A glycine sat at the heart of this site, in the middle of a short helix, where its lack of a side chain left the backbone exposed. It belonged to the target, the RNA-binding domain of a bacterial DbpA/CsdA-type DEAD box helicase. Every structure and outcome here came from a prediction model, and nothing was measured at the bench.

Target: MARLWMSVGEAHGVAPGDVVGCILGETGLPSGTVGVVDIRERHTFVDVAAESANAIITKLNRTTIRGQRLKVKFA

Starting minibinder, 78 residues: SSEVERLARRAVRVARKAFGPIFADALRKHLARSRGDRAILEAAIGAAELMIRINKGDKEGEIEAFKRLVDEMKRVVN

That glycine was the target's Gly21, in a helix that also carried Pro16, Gly17, Val20 and Leu24. The site continued through a loop and turn around Pro30 and Ser31 to a strand holding Gly35 and Val37. The binder faced it with its second and third helices. Each design made one swap in the current lead, initially the starting sequence, and was compared with that lead.

## Design 1: Leu50→Tyr

Leu50, in the binder's third helix, rested against the target's Val20 and Val34. With tyrosine there, the design ranked far worse. The model could not place the binder with confidence, perhaps because a long, rigid ring did not fit where leucine had met the two valines.

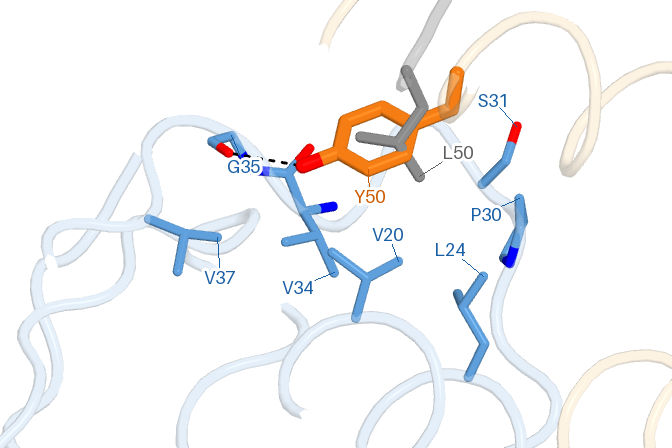
Leu50→Tyr near the target's Val20, Val34 and Val37, with the old side chain gray, the new one orange and target residues blue. Throughout, dashed lines are the polar contacts of just the one model drawn; some don't hold up in repeat predictions, and the text doesn't count them.

## Design 2: Ala26→Leu

The binder's Ala26, in the second helix, lay against the target's Gly21 and Leu24. Leucine made the design far less likely to bind, by the model, and no reliable arrangement emerged. A methyl group lets two helices approach closely, and a larger side chain probably held them apart.

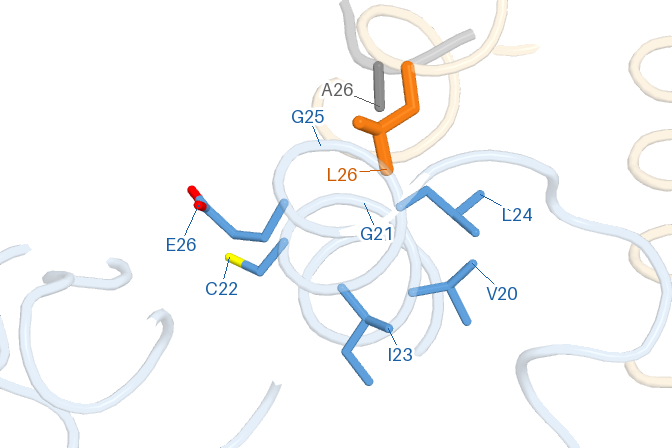
Ala26→Leu laid onto the earlier design's pose, with the target's Gly21, Leu24 and Gly25.

## Design 3: Ile54→Arg

Late in the third helix, the binder's Ile54 touched the target's Pro16 and Val37. The arginine version ranked far worse. Its position on the target was uncertain, and a long, charged side chain was plausibly a poor partner for these two nonpolar residues.

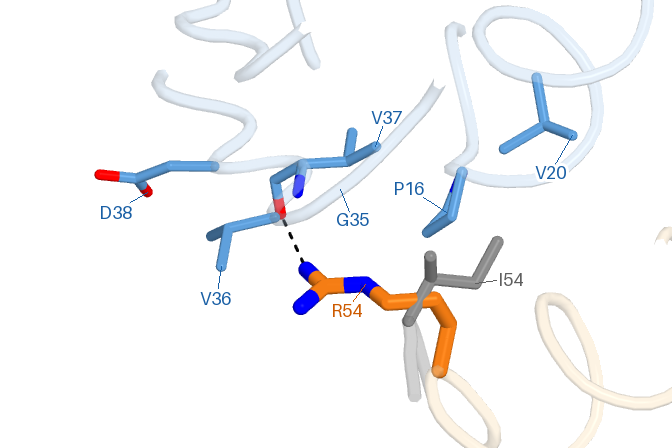
Ile54→Arg beside the target's Pro16, Val20 and Val37.

## Design 4: Ile54→His

Histidine was next to replace the isoleucine that met the target's Pro16 and Val37. This design ranked worse. His54 kept both contacts and hydrogen-bonded to the backbone of Val37, while the binder's Met51 reached target Gly17 and its Ala26 lost target Leu24. Together with arginine, this suggested that a nonpolar fit mattered more here than polar bonding.

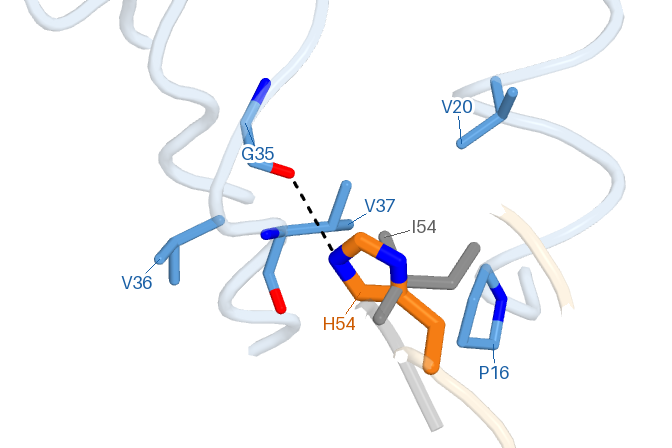
Ile54→His with the target's Pro16, Val20 and Val37.

## Design 5: Phe19→Tyr

Phe19, in the binder's first helix, only grazed the target's Gly17. Adding a hydroxyl left the design far less likely to bind, by the model. Tyr19 made fuller contact with Gly17, so the contacts did not explain the drop. The polar group may have been awkward to bury.

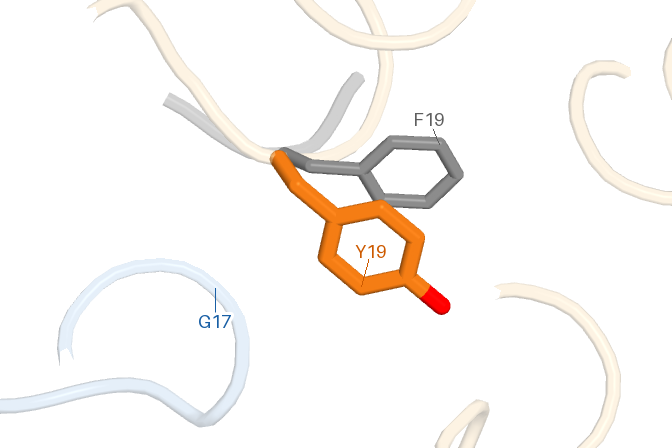
Phe19→Tyr next to the target's Gly17.

## Design 6: His30→Gln

His30, in the binder's second helix, leaned on Pro30 in the target's loop. Glutamine ranked far better, and this design became the current lead. Gln30 traded the proline contact for a hydrogen bond to the backbone of target Leu29. A flexible amide may have suited the exposed loop backbone better than a ring, although the bond did not appear in every later structure.

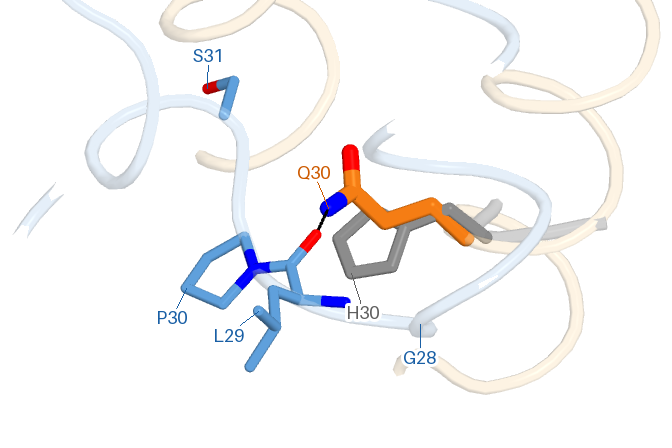
His30→Gln along the target's Gly28, Leu29, Pro30 and Ser31.

## Design 7: Arg33→Met

Further along the second helix, the binder's Arg33 touched the target's Gly28 and hydrogen-bonded to its backbone. The swap to methionine ranked far worse. Met33 made no lasting contact with the target. It is long like arginine but cannot donate a side-chain hydrogen bond, which probably cost the binder a hold on the loop.

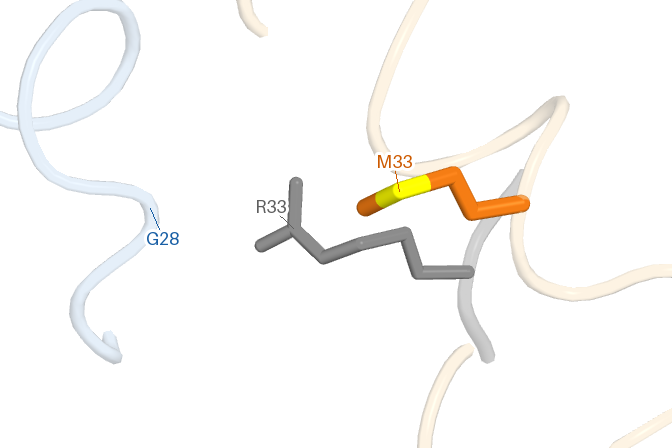
Arg33→Met near the target's Gly28.

## Design 8: Ala47→Trp

Ala47, in the binder's third helix, met the target through a hydrogen bond from its own backbone to Ser31. With tryptophan, the design was more likely to bind, by the model, and took over as the current lead, keeping Gln30. The ring lay against the target's Leu24 and Ser31, apparently covering surface that alanine could not reach. The gain came even though binder Phe23 lost target Gly21 and binder Ala26 lost Leu24.

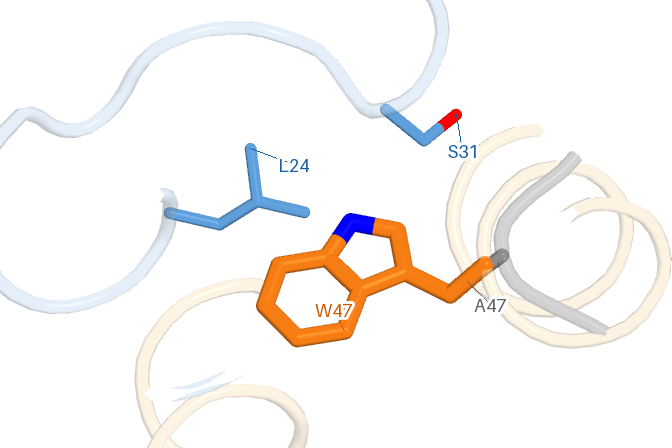
Ala47→Trp with the target's Leu24 and Ser31.

## Design 9: Phe19→Lys

In the current lead, the binder's Phe19 brushed the target's Gly17 and Asp18. Lysine in its place ranked far worse. Lys19 touched Gly17 but formed no salt bridge with Asp18. The binder's Leu50 also lost target Val34, and its Met51 lost Pro16 and Val20. Since tyrosine had fared badly too, a wholly nonpolar ring may have been needed to support the binder's own packing.

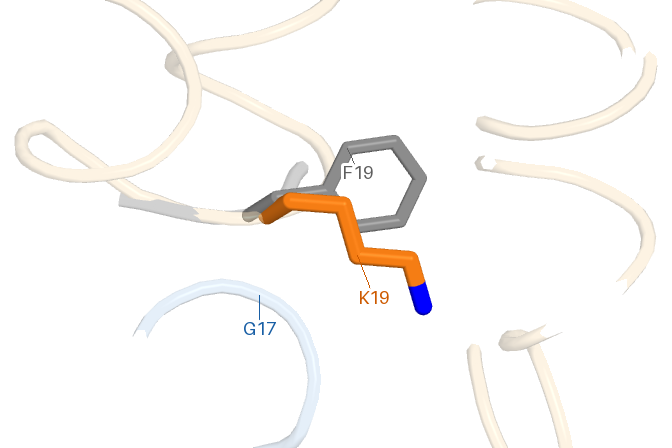
Phe19→Lys beside the target's Gly17.

## Design 10: Ala26→Met

The binder's Ala26, now touching only the target's Gly21, was changed to methionine. By the model, binding became far less likely. As with leucine, there was no trustworthy placement of the binder. Even a flexible, unbranched side chain seemed too large for this gap.

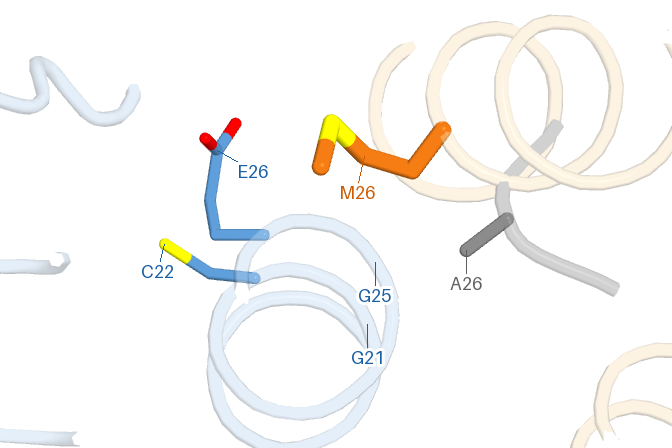
Ala26→Met with the target's Gly21, Cys22 and Gly25.

## Design 11: Arg13→Glu

Arg13, in the binder's first helix, had no consistent contact with the target. Reversing its charge left the ranking about the same, and the swap was not kept. Glu13 also stayed clear of the target, so charge here appeared to matter little.

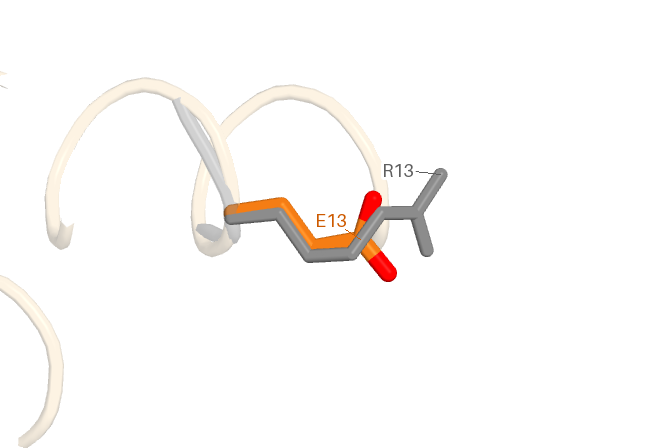
Arg13→Glu, with no target residue close enough to be drawn.

## Design 12: Phe23→Ile

The binder's Phe23, in the second helix, covered the target's Gly17 and Val20. The isoleucine design ranked worse. Ile23 touched both, as well as Gly21. Elsewhere, binder Phe19 settled against Gly17, and Gln30 and Arg53 bonded to the target's backbone, but Leu50 lost target Val34 and Met51 lost Pro16 and Val20. A branched side chain may have matched this flat, glycine-rich face less well than a ring.

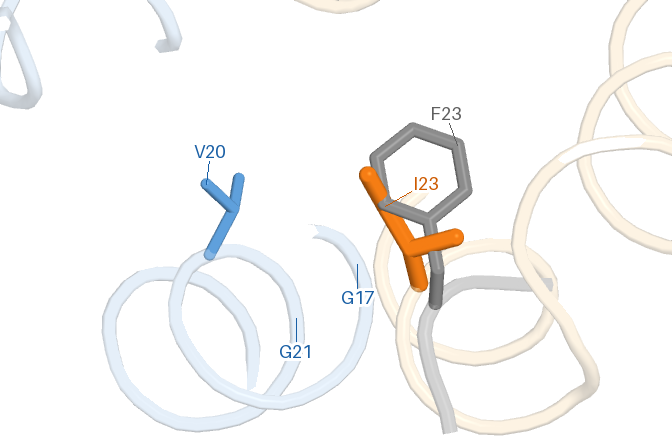
Phe23→Ile over the target's Gly17, Val20 and Gly21.

## Design 13: Trp47→Phe

The binder's Trp47, lying against the target's Leu24 and Ser31, gave way to a smaller ring. The design was about as likely to bind, by the model, and tryptophan stayed. Phe47 reached the same two residues, suggesting that one aromatic ring was enough and the indole nitrogen was dispensable.

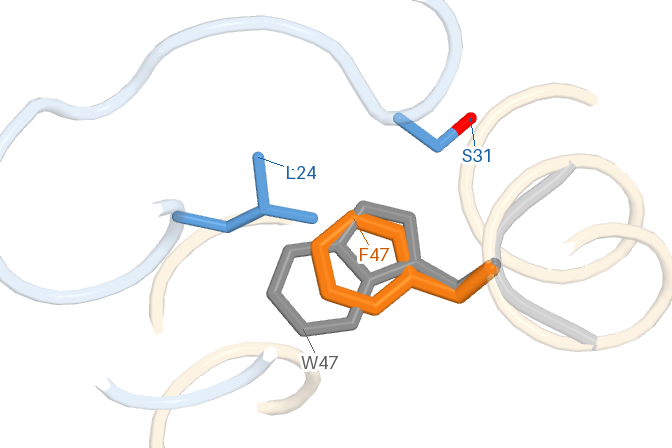
Trp47→Phe against the target's Leu24 and Ser31.

## Design 14: Ile22→Pro

Near the start of the second helix, the binder's Ile22 contacted the target's Asp18 and Gly21. Proline ranked worse. It only skimmed Asp18 and no longer reached Gly21, although binder Arg53 gained a bond to the backbone of target Val34. The compact ring probably covered too little of the target's helix.

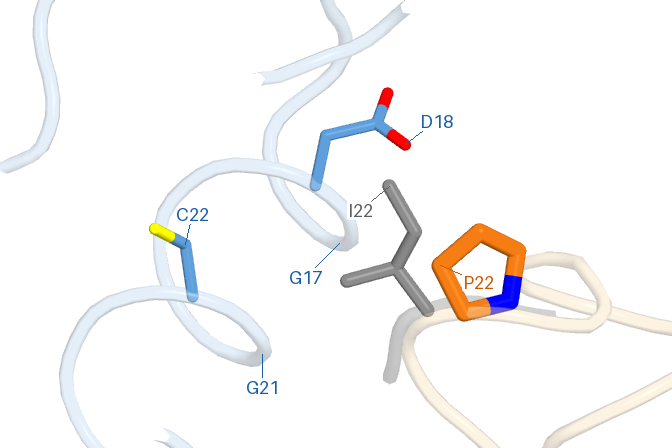
Ile22→Pro near the target's Gly17, Asp18, Gly21 and Cys22.

## Design 15: Phe23→Asn

Asparagine replaced the binder's Phe23, the ring over the target's Gly17 and Val20. The result ranked far worse. Asn23 hydrogen-bonded to the backbones of Gly17 and Gly21, and binder Ile54 gained target Val20. However, the binder's Ile22, Ala26 and Leu50 lost Asp18, Gly21 and Val34, respectively. With isoleucine's smaller drop, this implied that nonpolar coverage counted for more than hydrogen bonds here.

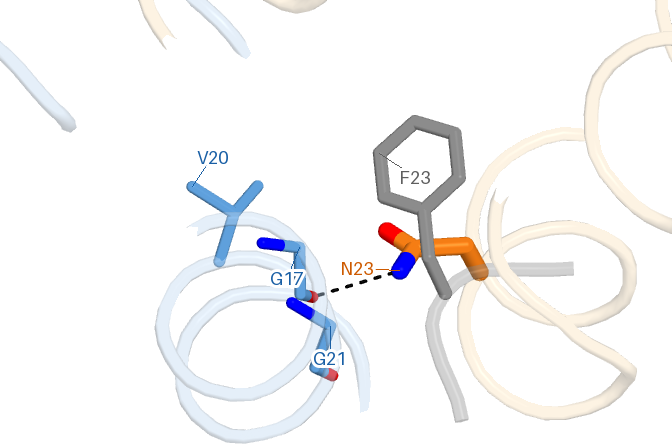
Phe23→Asn with the target's Gly17, Val20 and Gly21.

## Design 16: Asn55→Ser

Asn55, in the loop after the binder's third helix, made glancing contact with the target's Pro16. Serine left the ranking essentially unchanged and was not adopted. Ser55 lost that contact, and the backbone of binder Gly46 lost its bond to target Ser31. Neither seemed decisive.

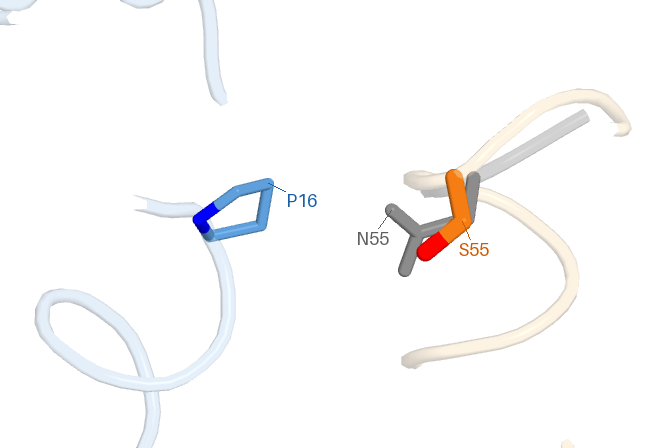
Asn55→Ser near the target's Pro16.

## Design 17: Ile45→Glu

Ile45, in the binder's third helix, did not regularly touch the target. With glutamate, the design ranked better and became the current lead. Glu45 made no direct contact either, but binder Arg53 bonded to the backbones of target Ser31 and Val34, and Ala26 regained Leu24. Meanwhile, binder Leu50 lost Val34, and Met51 lost Pro16 and Val20. The benefit was presumably indirect, perhaps from a more polar helix surface, and the contacts did not settle the cause.

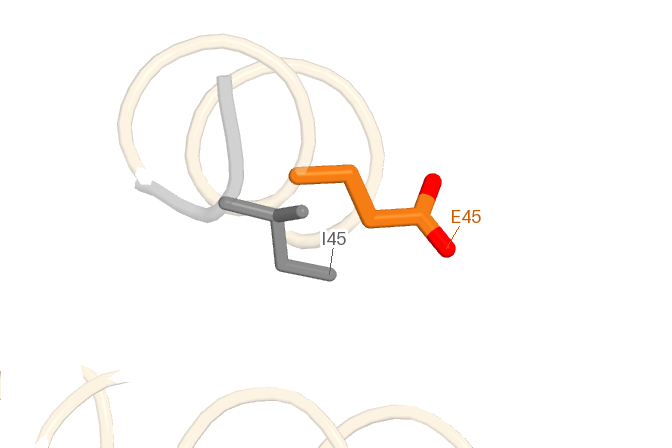
Ile45→Glu, with no target residue near enough to be shown.

## The final design and the target's preferences

The best design overall carried His30→Gln/Ile45→Glu/Ala47→Trp. It ranked far better than the start, and its interface was predicted with confidence.

Final sequence: SSEVERLARRAVRVARKAFGPIFADALRKQLARSRGDRAILEAAEGWAELMIRINKGDKEGEIEAFKRLVDEMKRVVN

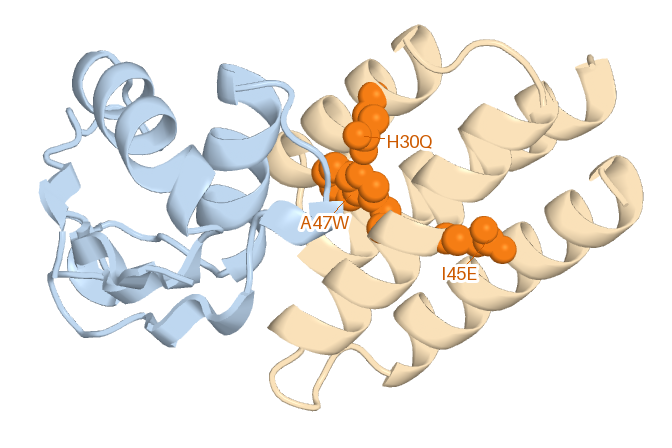
The whole final complex, with the target pale blue, the binder pale orange and the side chains that differ from the start as orange spheres.

Against the target's glycine-rich helix, the predictions favored a close, nonpolar fit from the binder: isoleucine at 22 over Asp18 and Gly21, phenylalanine at 23 over Gly17 and Val20, and a small alanine at 26 against Gly21 and Leu24. From the third helix, they favored an aromatic ring at 47 on the target's Leu24 and Ser31, with aliphatic Leu50 and Ile54 around the target's Val20 and Pro16.

The favored polar groups lay around that core. Binder positions 30 and 33 did best with glutamine and arginine, both able to bond to the target's loop backbone, though neither was among the final design's main contacts. In that complex, the binder's Gly46 bonded to target Ser31, Arg53 to the backbones of Ser31 and Val34, and Lys56 to the backbone of Val37, but none of the three was tested by a swap. Away from direct contact, the model preferred phenylalanine at 19 and glutamate at 45.

The predictions argued against bulk at binder position 26, tyrosine at 50, proline at 22, methionine at 33, and polar or charged replacements at 19, 23 and 54. At 23 and 54, even new hydrogen bonds to the target did not make up for losing a nonpolar side chain.